Mutating a nanobody against a bacterial phage protein

The target is a phage protein from bacteria, possibly a single domain of it: MKRKPKYSESWRERAADLQIKIEAAILLAAAYPGDESWLYRTHNWVCEVAEGHAPEWWSDLDCEAVLPREEKRVHLFTEAQMMRGRSHKLVALSVTP

The starting nanobody, numbered sequentially rather than by an antibody scheme: QVQLQESGGGLVQAGGSLRLSCAASGRTSDITGIGWFRQAPGKEREFVATVLDKGDVLVYADFVKGRFTLSRDNAKNMVYLQMNSLKPEDTAVYYCGALANYRYRGEYDDSIYWGQGTQVTVSS

Folding the sequences together gives this model.
């Protein structure tokens, strides 16, 4: 019997959106040399949160503390990679949910 | 565990079109996205476009939007890059790359697989 997560469906959906952004960031970053191990680790646990498989102690409060911070980190990384690949133009990576 | 094969490259006049194909085989069920990249001699590899399995998300580098169109055939694990209005500066080896995310004992393990590339040469 699967245990119901102690965090809301809206947080699970938000984690799923972050998962997509991380996957886009990984593929974008594959163009350029760099150490992306943090991005892979972040992808791994975000997938668990999105599927409702976070540790049993993980709650709405943990989502609120962690997911917005990681969203910002991934966003800033993606922007930096876009600037690196677009040395003569400002470019936004277009990702739709 | 995943093999990628590009095809469709060649020599074309400026203003012309080419359609590149990326065929994925092997353990394709765990592929979460396939992207196109290019590298011209003496330049860094650059991102061109990617398609993500979830949500039919398409991502383009801004400089290729409007000229290149990415599509896929999920039944055949094929991703296509239609390149129109080609310019000499599009000359490069084009690679497809795939992100696979394997779930093992409750953990994900990411891997990136590369094809061998296909040459696109655009003459003036």

All structures and effects here come from comparing computed models of the complex, and none is measured.

Trial 1 makes the mutation Asn101Arg in the binder's CDR3, where the asparagine rests against target His43. Predicted binding is essentially unchanged, and the starting design remains the running best. The arginine keeps His43, reaches Cys47 and forms a salt bridge with Glu51. Binder Arg103 already pairs with that glutamate, so a second positive charge may add little.

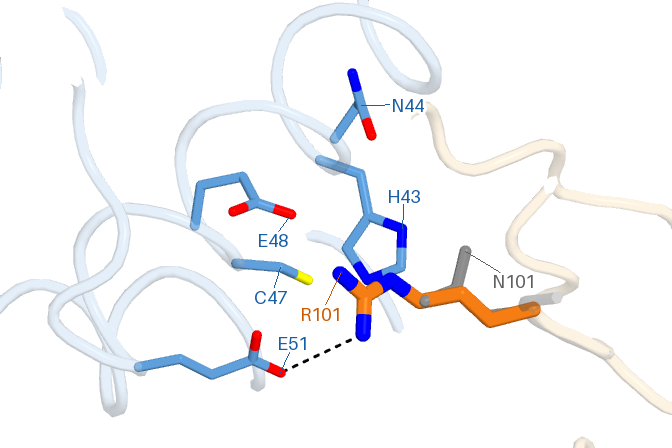
Asn101Arg beside target His43, Asn44, Cys47, Glu48 and Glu51, with the old side chain gray, the new one orange and target residues blue. Throughout, dashed lines are the polar contacts of just the one model drawn; the discussion ignores those that don't recur across predictions.

Trial 2 combines Gly33Tyr in CDR1 with Ile112Phe in CDR3. The glycine grazes target Leu27, and the isoleucine lies against target Ile26. Predicted affinity is far lower. The model finds no reliable binding arrangement, so new contacts cannot be read. Either aromatic ring may be too bulky for this helical surface.

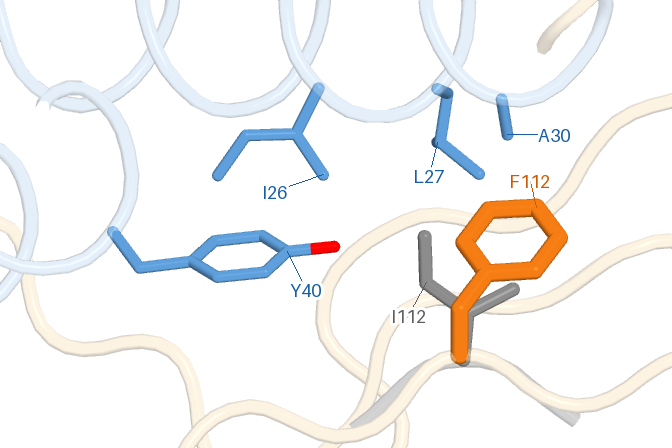
Ile112Phe, overlaid on the earlier design's pose, with target Ile26, Leu27, Ala30 and Tyr40.

Trial 3 shortens two CDR3 side chains with Tyr108Gly and Asp110Ser. Tyr108 contacts target Asn44 and Cys47, with hydrogen bonds to Glu51 and, through backbone, Asn44. Asp110 touches target Tyr40 and hydrogen-bonds to His43. The calculation shows no real preference, and the pair is not kept. Gly108 only brushes Asn44, Ser110 retains Tyr40, and binder Arg103 loses a hydrogen bond to target His53. These polar contacts seem to contribute little net benefit, perhaps because water can replace them.

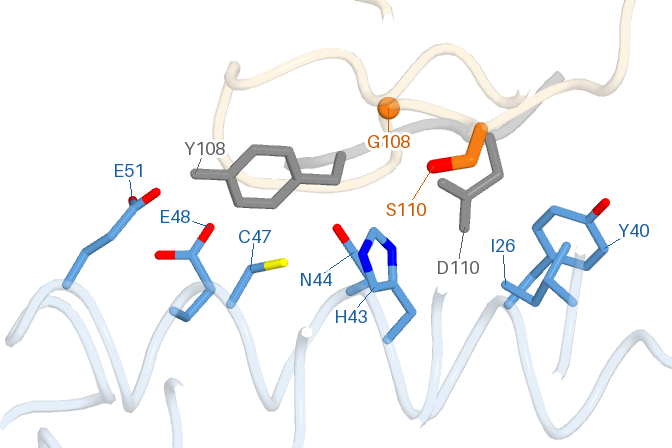
Tyr108Gly and Asp110Ser with target Ile26, Tyr40, His43, Asn44, Cys47, Glu48 and Glu51.

Trial 4 pairs Thr50Tyr, at a CDR2 position just within reach of target Leu27, with Tyr108Ile, which replaces the ring beside target Asn44 and Cys47. The pair is strongly disfavored by the calculation. Tyr50 presses on Ala24 and Leu27, Ile108 makes no lasting contact, and the binder shifts, taking its framework Arg45 off target Ala31. Since Tyr108 was dispensable in trial 3, crowding at position 50 is the likelier cause, though it is not isolated.

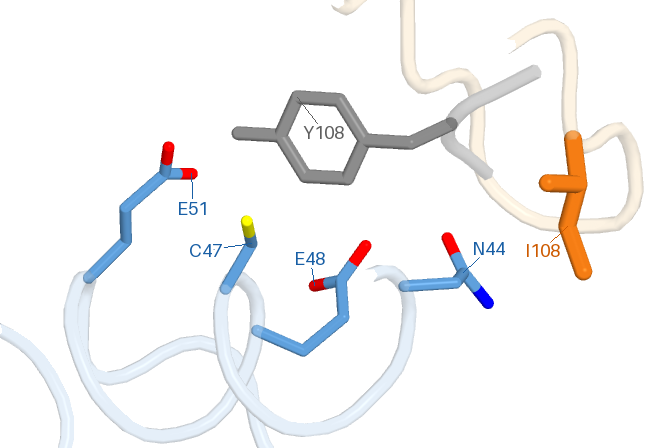
Tyr108Ile with target Asn44, Cys47, Glu48 and Glu51.

In trial 5, Leu58Asn changes a CDR2 residue with no stable target contact, and Ala98Gly changes a CDR3 residue that skims target Leu27. Predicted binding is reduced. Neither position changes its contacts, although binder Arg45 again leaves target Ala31. The contacts explain little here; the mutations may loosen the nanobody's own structure.

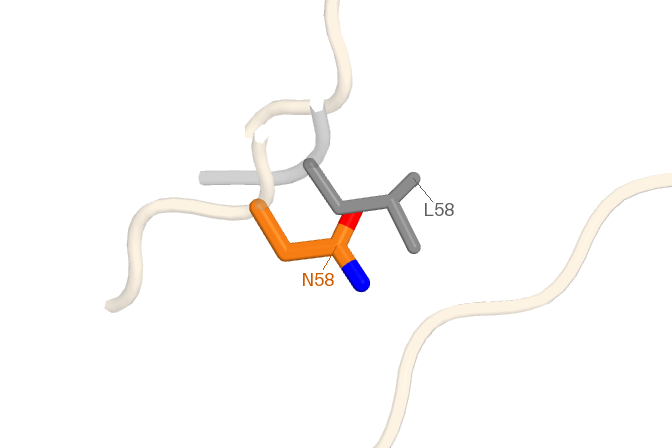
Leu58Asn, with no target residue near enough to draw.

Trial 6 introduces Leu52Lys and Tyr108His. Leu52, in CDR2, covers target Ile20, Glu23 and Ala24, while Tyr108 sits by target Asn44, Cys47 and Glu51. Together they are predicted to diminish binding sharply. Lys52 gains a salt bridge with Glu23 but gives up Ala24, and His108 keeps only Asn44. The ion pair probably cannot repay putting a charge on a largely nonpolar patch, although the histidine may share responsibility.

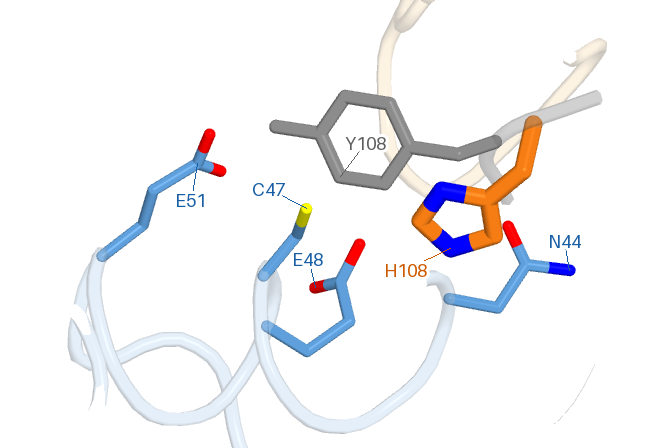
Tyr108His with target Asn44, Cys47, Glu48 and Glu51.

Trial 7 makes Leu52Ile alone, at the same site over target Ile20, Glu23 and Ala24. Predicted affinity is higher, and this becomes the running best. Isoleucine holds all three contacts, while binder Thr50 settles onto target Leu27 and binder Lys54 reaches target Ala16. In CDR3, Arg103 gains target Cys47 but loses His53, and Tyr108 loses some contacts. Branching nearer the backbone may let CDR2 sit more snugly against the helix.

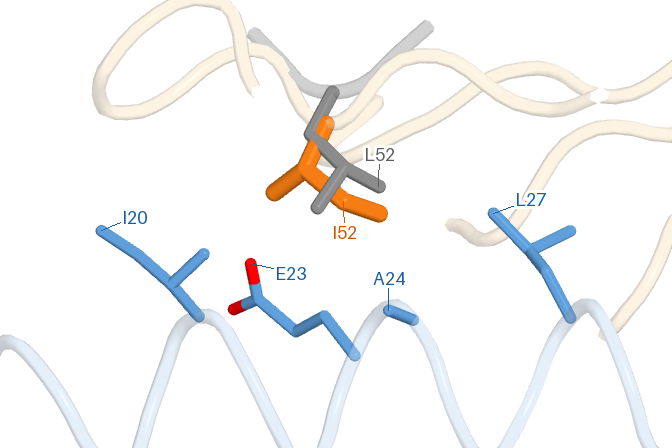
Leu52Ile with target Ile20, Glu23, Ala24 and Leu27.

Trial 8 tests Gly35Leu in CDR1, where the glycine makes only glancing contact with target Leu27. Predicted binding is greatly reduced. The leucine does meet Leu27, but the binder moves: framework Phe37 loses target Leu27 and Ala30, and Thr50 loses Leu27 too. The glycine apparently leaves room for the target's leucine, and filling that room displaces established contacts.

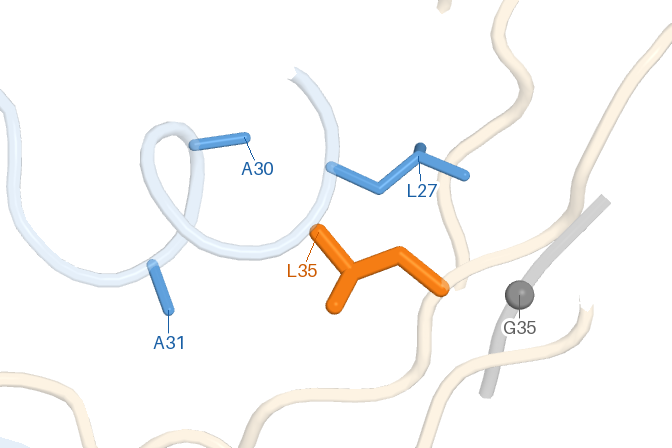
Gly35Leu with target Leu27, Ala30 and Ala31.

Trial 9 makes Gly97Ala and Arg103Leu in CDR3. Gly97 is at the fringe of target Leu27, and Arg103 touches target Cys47 and pairs with Glu51. Predicted affinity stays about level, so neither is carried forward. Ala97 remains marginal and Leu103 has no consistent partner, while binder Phe47 picks up target Met82 and Tyr108 regains its backbone hydrogen bond to target Asn44. The salt bridge may be worth little, or these gains may offset it.

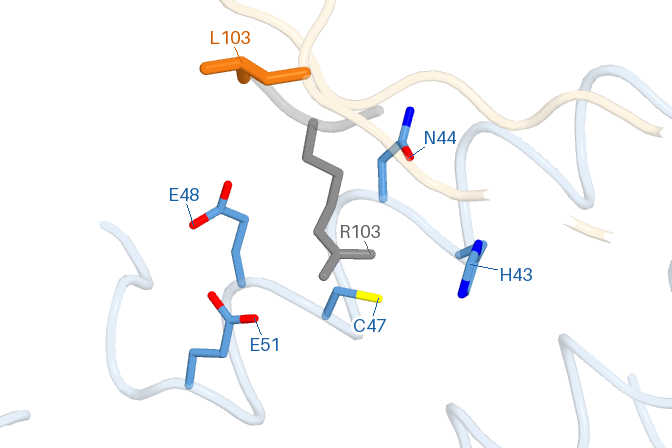
Arg103Leu with target His43, Asn44, Cys47, Glu48 and Glu51.

Trial 10 joins Ile34Val, at a CDR1 position that grazes target Leu27, with Asn101Arg, whose asparagine now hydrogen-bonds to target His43. The pair is favored by the calculation and enters the running best. Val34 stays peripheral. Arg101 lies along His43 and Cys47 and takes over the Glu51 salt bridge from Arg103, while binder Tyr108 gains a hydrogen bond to target Glu48. Arginine suits this acidic patch, but it was neutral in trial 1, so the gain may depend on Val34 or the Ile52 background.

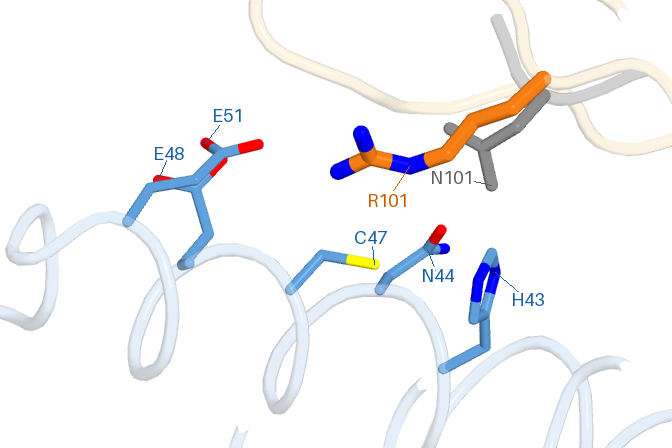
Asn101Arg with target His43, Asn44, Cys47, Glu48 and Glu51.

Trial 11 installs two tyrosines, Val34Tyr and Val59Tyr. Val34 is at the edge of target Leu27, and Val59 in CDR2 has no regular target contact. Predicted affinity is lower. Tyr34 adds no contact, and although Tyr59 reaches Ala24, binder Lys54 slips off target Ala16 and Gln19. The added bulk may reposition CDR2.

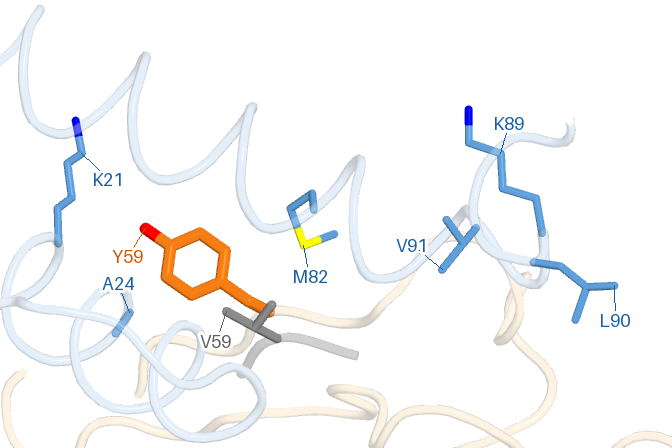
Val59Tyr with target Lys21, Ala24, Met82, Lys89, Leu90 and Val91.

Trial 12 changes that same noncontacting valine by itself, with Val59Asn. This mutation is predicted to diminish binding. Asn59 scarcely reaches target Ala24, Lys54 loses the same two contacts, and binder Arg45 loses a hydrogen bond to the backbone of target Ala30. Asparagine is not bulky, so size cannot be the whole explanation. Valine's preference for a strand conformation may help support CDR2.

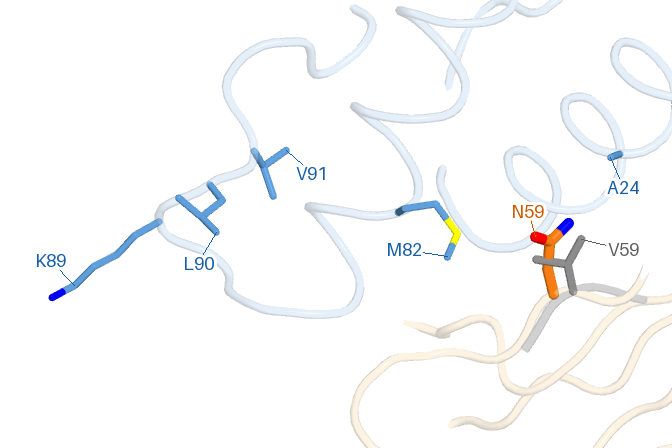
Val59Asn with target Ala24, Met82, Lys89, Leu90 and Val91.

Trial 13 makes Thr32Lys and Ile52Phe. Thr32, in CDR1, now only brushes target Glu23, while Ile52 spans target Ile20, Glu23 and Ala24. The calculation strongly disfavors the result. Lys32 meets Glu23 without forming a salt bridge, and Phe52 trades Ile20 for Leu27. New hydrogen bonds from binder Arg101 to target His43 and Asn44 do not compensate. The ring may fit the Ile20 patch poorly, but the two mutations are not separated.

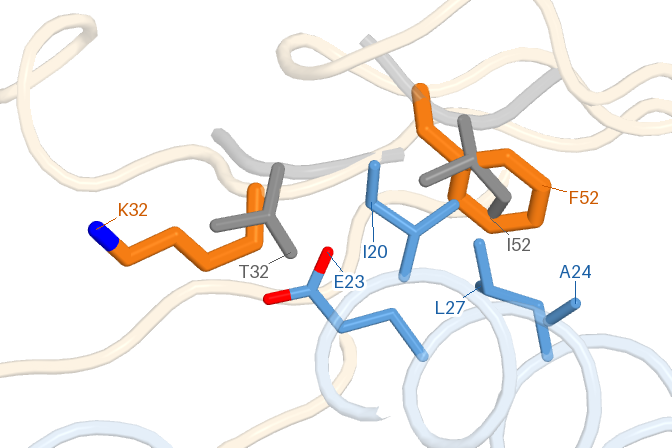
Ile52Phe and Thr32Lys with target Ile20, Glu23, Ala24 and Leu27.

Trial 14 applies Leu58Trp and Val59Arg to neighboring CDR2 residues, neither in steady contact with the target. Predicted binding is reduced. Trp58 finds no partner, and Arg59 only skims target Ala24, Leu28, Thr78 and Met82. Binder Lys54 once more leaves target Ala16 and Gln19, consistent with valine helping to position the loop.

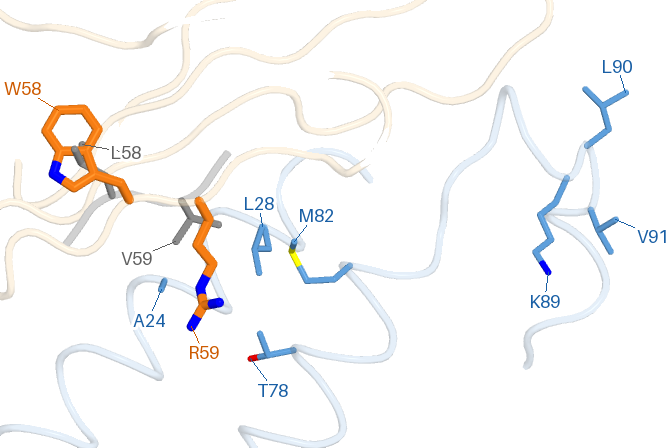
Val59Arg and Leu58Trp with target Ala24, Leu28, Thr78, Met82, Lys89, Leu90 and Val91.

Trial 15 combines Gly55Leu in CDR2, where the glycine lightly touches target Ile20, with Ser111Arg at a CDR3 position that stays off the target. Predicted affinity is lower. Leu55 gains firmer contact with Ile20 and Arg111 finds none, while binder Lys54 loses target Ala16 and Gln19. Glycine may permit a turn that leucine strains, though an effect of the arginine cannot be excluded.

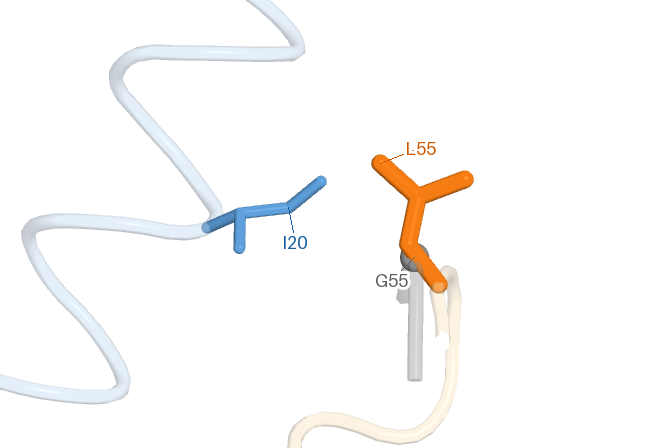
Gly55Leu with target Ile20.

Trial 16 pairs Thr32Leu with Asp110Ser. The threonine grazes target Glu23, and the aspartate touches target Tyr40 and hydrogen-bonds to His43. The pair is predicted to boost binding, and both mutations are kept. Leu32 rests against Glu23, probably along its nonpolar stem, and Ser110 keeps only Tyr40. Binder Ile112 gains target Leu27 and Arg101 hydrogen-bonds to target Asn44, while Arg103 loses its salt bridge to target Glu48. Better nonpolar packing and one less negative charge near an acidic helix could both help.

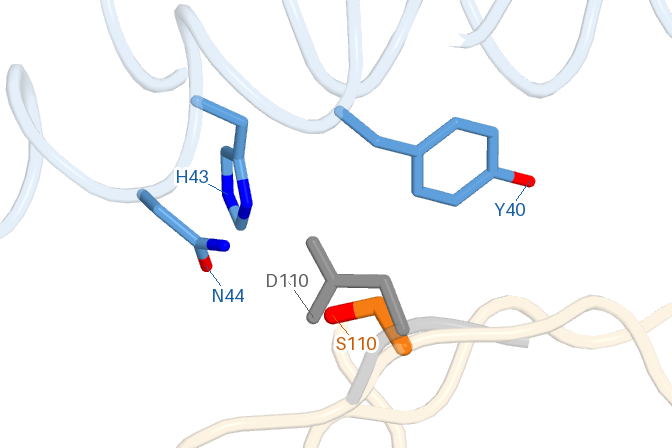
Asp110Ser with target Tyr40, His43 and Asn44.

The best design overall carries Thr32Leu, Ile34Val, Leu52Ile, Asn101Arg and Asp110Ser, with a confidently modelled interface and far higher predicted affinity than the start: QVQLQESGGGLVQAGGSLRLSCAASGRTSDILGVGWFRQAPGKEREFVATVIDKGDVLVYADFVKGRFTLSRDNAKNMVYLQMNSLKPEDTAVYYCGALARYRYRGEYDSSIYWGQGTQVTVSS

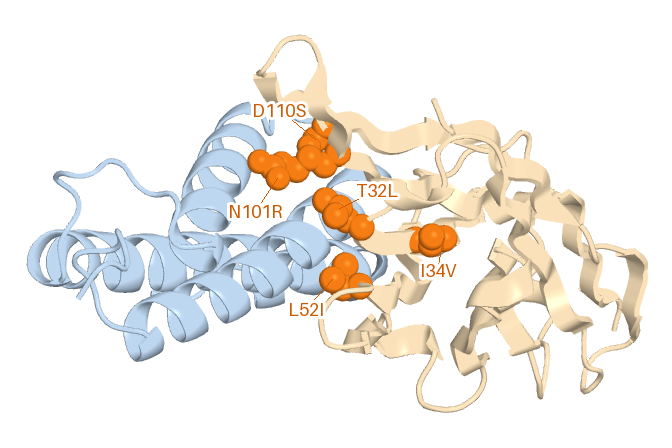
The final complex, with the target pale blue, the binder pale orange and the mutated side chains as orange spheres.

The predictions favor a close, mostly nonpolar fit along the target helix from Ile20 to Ala31. Binder Ile52 covers Ile20, Glu23 and Ala24, with Val57 and Leu32 alongside. Thr50, Leu99 and Ile112 gather around target Leu27, while framework Phe37, Phe47 and Trp114 cover the stretch from Leu27 to Ala31. Favored charges lie toward the edges: in the final model, binder Arg101 pairs with target Glu48 and binder Asp62 with target Arg86, while Arg45 hydrogen-bonds to the target backbone. Binder positions 103 and 108 appear less important, and serine suffices at 110.

The calculations favor keeping Gly35 and Val59, whose replacements are disfavored on their own. Evidence from paired mutations also argues against aromatic rings at 33, 50, 52 or 112, a charge at 52, and replacing Gly55. Medium-sized aliphatic side chains that leave room for target Leu27 and preserve the shape of CDR2 are what the predictions favor most.